Engineer: The target is a GIY-YIG nuclease family protein from Rhizobium: MTDSPIPGVYSIVCKPTGDKWVGSSDDIIQALRDHFTCLADGVHVWHFQRLYDLHSPSAFECYVIAETEDEKQRLDAEQHFLDTGKFSLNIDRNARKLEPRPKGLPLHRPTNINPRKIEIA

The starting nanobody, numbered sequentially, is: EVQLVESGGGLVQPGGSLRLSCAASGYILSTNYVGWYRQAPGKGREFVAAIDPGGNTEYADSVKGRFTISRDNSKNTVYLQMNSLRAEDTAVYYCAALNLRRPADYYWGQGTQVTVSS

Here is the predicted structure of the unmutated complex.
Amino acid sequence: MTDSPIPGVYSIVCKPTGDKWVGSSDDIIQALRDHFTCLADGVHVWHFQRLYDLHSPSAFECYVIAETEDEKQRLDAEQHFLDTGKFSLNIDRNARKLEPRPKGLPLHRPTNINPRKIEIA
Amino acid sequence: EVQLVESGGGLVQPGGSLRLSCAASGYILSTNYVGWYRQAPGKGREFVAAIDPGGNTEYADSVKGRFTISRDNSKNTVYLQMNSLRAEDTAVYYCAALNLRRPADYYWGQGTQVTVSS
């Protein structure tokens, strides 16, 4: 695969159950590949792993939710989805460790939210 | 270099107890998802128990009520307390640690043998 990196926020959805995962990365395609490598090795979080084992890889759809090169913006967007969405596969609900919110800057207000499905080879 | 080292395995009678340890170097366990897995001869590896950075725990149905996972952050160590052991618990037990932010960043230990036999 020779595609350019896509920095931003992504999701993985288990189609049969509606359970989903949100994450952010400076390279979404690589992050998605890494998730499926981890699932194939059987070491992912138990609920996600169980769904993968029961439904096979083809049951999961991947989406680019938002694109941004700014790490702070994508962590804020990820936190927004963790706070407001139903992302049942995420156990750790804190997208960043201990970053105080800057005064006057939008947090939890992502821009360019235009989800698009993406295929992972 | 990252190393996960399991210890505490051995031979025990049915109904007995063992405490497994997974100690890490070069990798912080408290900020990662850490799980115990086991593999019996001729079988696939199966999930046993896990603990996440928030301290939430998960257990396979076959071990619920008998096994307890815990973490001591000051020692960078995760434990598996195994009580009421049965013959079917005989396996090599592995710990694994997964970075939930970077899922390519995961590591397995080399395993410790647990044998439950009368």

Analyst: All structures and binding effects here come from computation, not measurement.

Engineer: What do L98W, L100F, R101I and Y106D do in the binder's CDR3 loop?

Analyst: They are predicted to diminish binding greatly. No reliable pose emerges, so the cause is uncertain. Binder Arg101 had a salt bridge to target Glu78, which isoleucine cannot make, and aspartate at 106 could repel target Asp41.

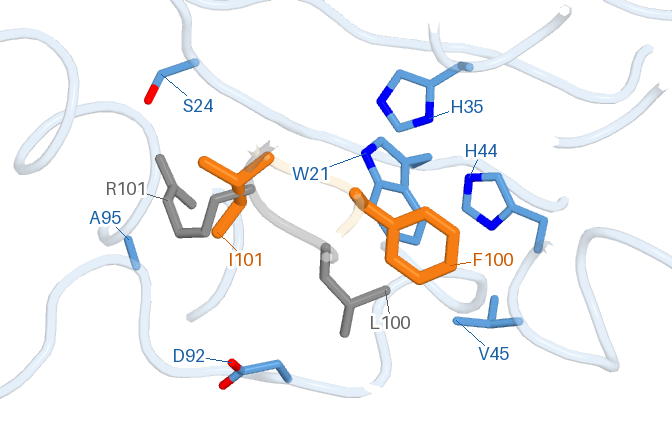
R101I and L100F are overlaid on the earlier pose, with old side chains gray, new ones orange, and target residues, including Trp21 and Ala95, blue. Throughout, dashed lines are the polar contacts of just the one model drawn; the discussion ignores those that don't recur across predictions.

Engineer: What about L98F and L100I in that loop?

Analyst: This candidate ranks far lower than the start. Binder Phe98 keeps leucine's contacts with target Cys38 and His44 and adds Val43, while binder Ile100 rests against target Trp21. That packing doesn't explain the drop, though binder Arg101 now approaches target Lys97 and may be repelled.

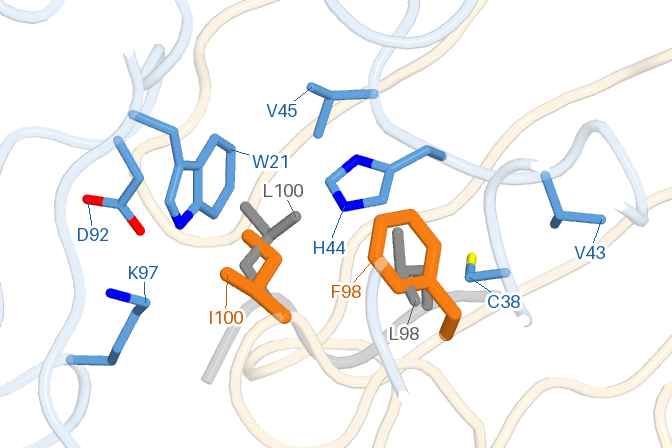
L98F and L100I appear with target Trp21, Cys38, Val43 and His44.

Engineer: And Y33T in CDR1, with Y106F?

Analyst: Predicted binding is weaker. Binder Tyr33 lay against target Val45 and Ile91 and hydrogen-bonded to the target's Trp46 backbone, whereas threonine makes no lasting contact. Binder Phe106 lacks the hydroxyl that bonded to target Asp41, and the nanobody shifts position.

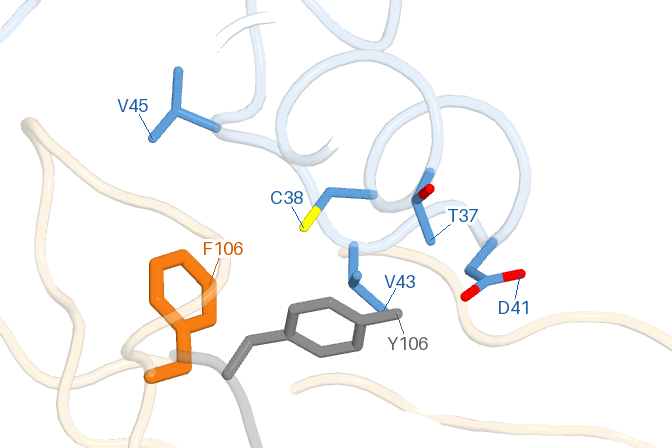
Y106F is shown with target Cys38, Asp41 and Val43.

Engineer: How do N56R in CDR2 and A104G in CDR3 fare?

Analyst: They are predicted to boost binding, and both enter the working design. Binder residue 56 only grazes target Ile91 before and after, while binder Gly104 touches target Asp34 less than alanine did. These contacts leave the gain unexplained.

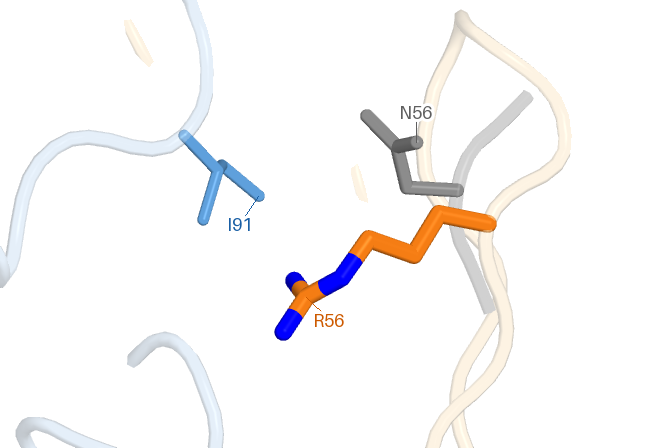
N56R is shown beside target Ile91.

Engineer: What happens with Y33R and, at the base of CDR3, A96W?

Analyst: The candidate ranks far below the working design and cannot be placed with confidence. Arginine probably cannot reproduce binder Tyr33's ring packing, and tryptophan may be too bulky where binder Ala96 just reached target Val43.

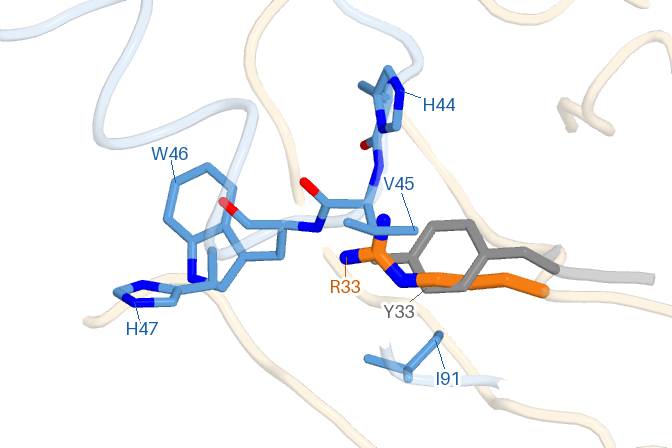
Y33R is overlaid on the earlier pose near target Val45, Trp46 and Ile91.

Engineer: What about D52G and G54R in CDR2?

Analyst: Predicted binding is stronger, so both carry forward. Binder Gly52 gives up most of aspartate's contact with target Ile91, and binder Arg54 brushes target Asp92 and Asn94, where glycine made no steady contact. Binder Pro53 now settles against target Asp92. Less negative charge near that acidic residue may help, though neither mutation is isolated.

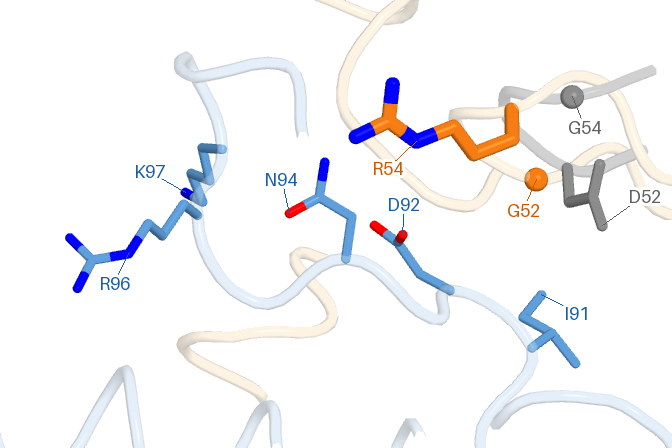
D52G and G54R appear with target Ile91, Asp92 and Asn94.

Engineer: How about Y33K and L98F, with P53K and Y59H in CDR2?

Analyst: That set is computed to be highly unfavorable, with no dependable pose. Binder Tyr59 only skimmed target Trp46, but binder Tyr33, Pro53 and Leu98 all supplied packing, which these replacements may disrupt.

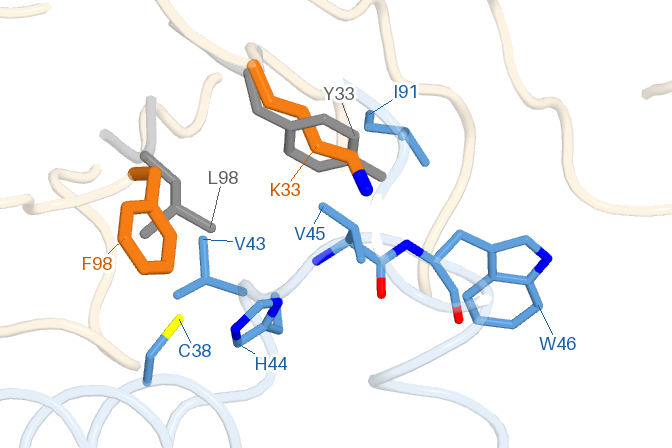
Y33K and L98F are overlaid on the earlier pose near target Cys38, His44, Val45 and Ile91.

Engineer: And R56K with the CDR3 mutations N99R, P103D and Y106F?

Analyst: Predicted binding is much weaker, and the pose is uncertain. Binder Arg56 and Asn99 had only glancing contacts. Binder Pro103 sat against target Asp34 and His35, so aspartate may introduce repulsion, while binder Phe106 again lacks the hydroxyl for target Asp41.

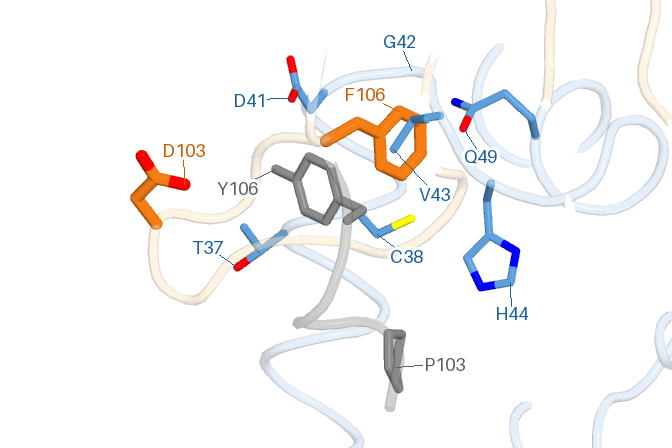
Y106F and P103D are overlaid on the earlier pose with target Cys38, Asp41 and Val43.

Engineer: What do T31W in CDR1 and E58D in CDR2 do?

Analyst: Together they rank far lower. Binder Thr31 had no stable contact, and binder Glu58 leaned on target Trp46. Added bulk or shortened reach could matter, but there is no trustworthy pose to tell which.

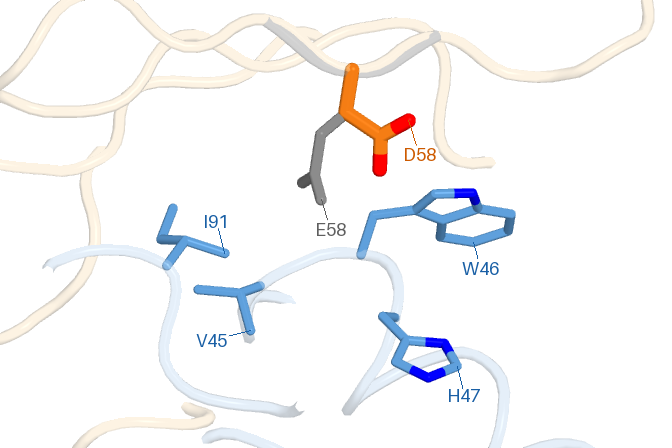
E58D is overlaid on the earlier pose beside target Trp46.

Engineer: What about I28T and T31G in CDR1, plus G52D and Y106P?

Analyst: They are predicted to diminish binding sharply. The CDR1 positions contribute little contact either way, and binder Asp52 regains target Ile91. However, binder Pro106 loses tyrosine's contacts with target Cys38 and Asp41, and the salt bridge from binder framework Arg45 to that aspartate disappears. Loosening this patch plausibly contributes.

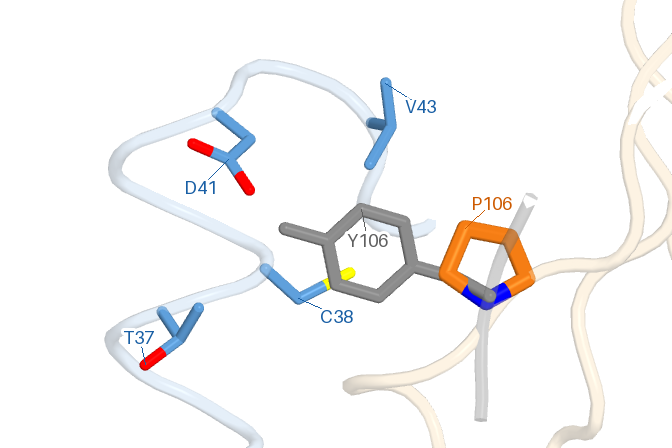
Y106P is shown with target Cys38, Asp41 and Val43.

Engineer: How do R54G and E58D fare with R101K and R102N in CDR3?

Analyst: This candidate ranks higher and becomes the working design. Binder Lys101 preserves arginine's contacts with target Ser24, Glu78 and Lys97, and binder Asp58 still meets target Trp46. Binder Gly54 loses its faint contacts, while binder Asn102 newly grazes target Asp34.

The gain may arise nearby: binder Asn99 and the backbone of binder Thr31 now hydrogen-bond to target Lys97, and binder Leu100 presses against target Trp21. Since E58D is tolerated here, T31W looks the likelier cause of that pair's earlier drop.

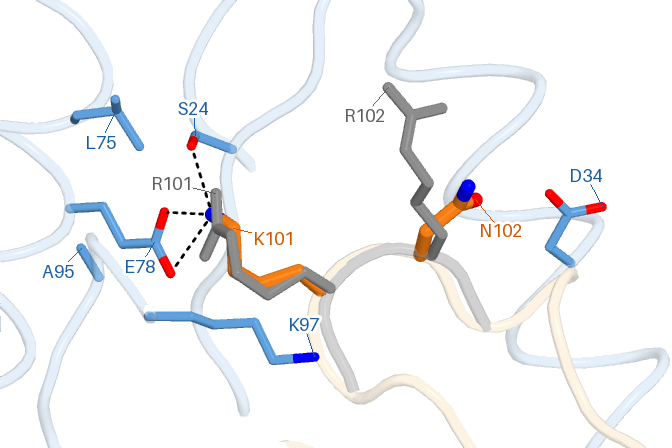
R101K and R102N appear with target Ser24, Asp34, Glu78 and Lys97.

Engineer: And P53S with Y106R?

Analyst: The pair is computed to be unfavorable. Binder Ser53 trades proline's packing for hydrogen bonds to target Asp92. Binder Arg106 forms a salt bridge with target Asp41 but leaves target Val43, and binder Arg45 loses its own bridge. The new polar contacts apparently don't repay what they displace.

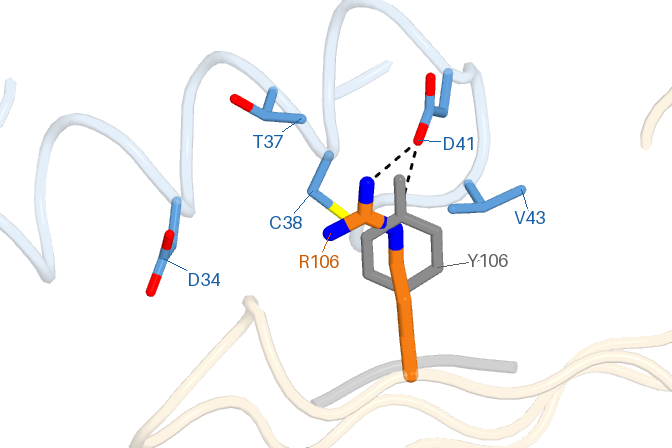
Y106R is shown with target Thr37, Cys38 and Asp41.

Engineer: What happens with Y33N and G104A?

Analyst: Predicted binding is far weaker, and no clear pose emerges. Alanine at 104 was accommodated against target Asp34 in the starting design, so suspicion falls mainly on removing binder Tyr33's ring from target Val45 and Ile91.

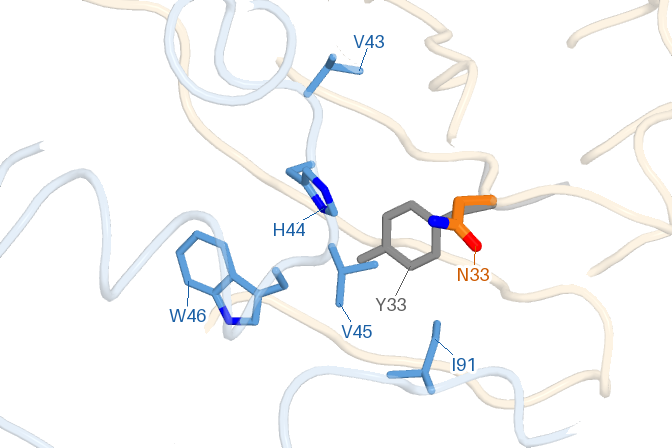
Y33N is overlaid on the earlier pose near target Val45, Trp46 and Ile91.

Engineer: What about Y33F with Y59H?

Analyst: That candidate ranks lower. Binder Phe33 still covers target Val45 and Ile91 and adds His44, but cannot hydrogen-bond to the target's Trp46 backbone. This suggests the hydroxyl matters, although binder His59 also loses a light touch on target Trp46, and binder Asn99 lets go of target Lys97.

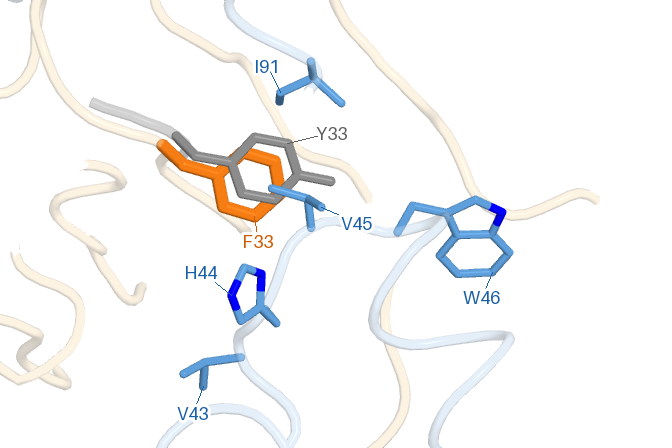
Y33F is shown with target His44, Val45, Trp46 and Ile91.

Engineer: How do L98I and Y106L compare?

Analyst: They are computed to be strongly unfavorable. Binder Ile98 keeps target Cys38 but loses His44, and binder Leu106 retains only target Val43. Target Asp41 also loses its bonds to binder Arg45 and Trp108. Hydrophobic character alone seems insufficient here.

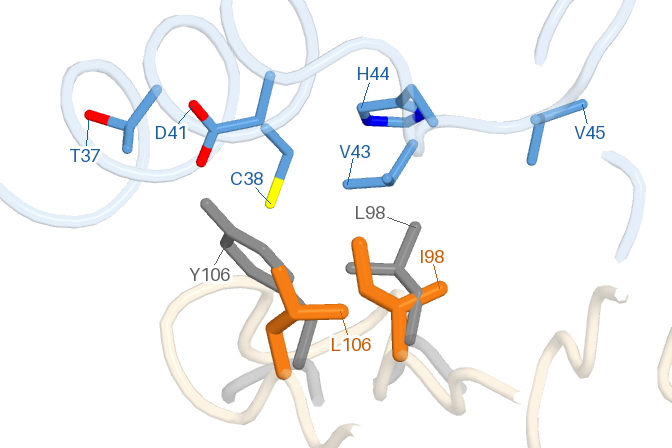
L98I and Y106L appear with target Cys38, Asp41, Val43 and His44.

Engineer: And R56K with L100S?

Analyst: Predicted binding is much weaker, with no settled pose. In the working design, binder Arg56 and Leu100 both lie against target Ile91, and the leucine also meets target Trp21. Small, polar serine probably covers that hydrophobic surface poorly, though the lysine may contribute too.

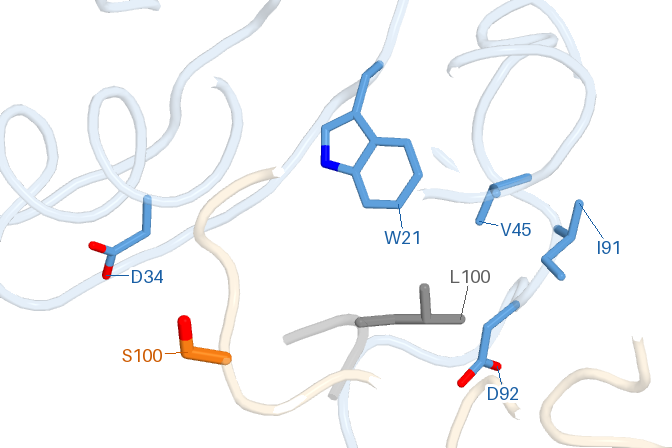
L100S is overlaid on the earlier pose near target Trp21 and Ile91.

Engineer: Which design ranks highest overall?

Analyst: The working design carrying D52G, N56R, E58D, R101K, R102N and A104G. It ranks far above the start, and its interface is predicted with confidence: EVQLVESGGGLVQPGGSLRLSCAASGYILSTNYVGWYRQAPGKGREFVAAIGPGGRTDYADSVKGRFTISRDNSKNTVYLQMNSLRAEDTAVYYCAALNLKNPGDYYWGQGTQVTVSS

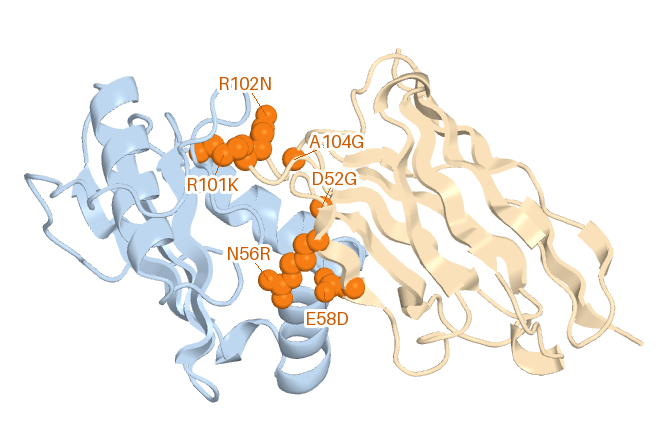
The whole complex shows the target in pale blue and the binder in pale orange, with side chains that differ from the start as orange spheres.

Engineer: What does this target want from a binder?

Analyst: The predictions favor tyrosine at binder positions 33 and 106, each combining ring packing with a hydrogen bond, to the target's Trp46 backbone and Asp41 respectively. They favor leucine at binder 98, against target Cys38 and His44, and at binder 100, against target Trp21 and Ile91. Every candidate replacing any of these ranks lower, though always with more than one mutation.

The favored designs also keep a positive side chain at binder 101 for target Glu78, and proline at binder 103 against target Asp34 and His35. The framework takes part: binder Arg45 and Trp108 hold target Asp41, while binder Tyr37 and Phe47 cover target Val43 and Trp46.

The predicted gains come from changes around this core, including glycines at binder 52 and 104, that leave its contacts intact. The predictions argue against removing either tyrosine's ring or hydroxyl, reshaping the leucines, or adding a salt bridge at the expense of the existing network around target Asp41.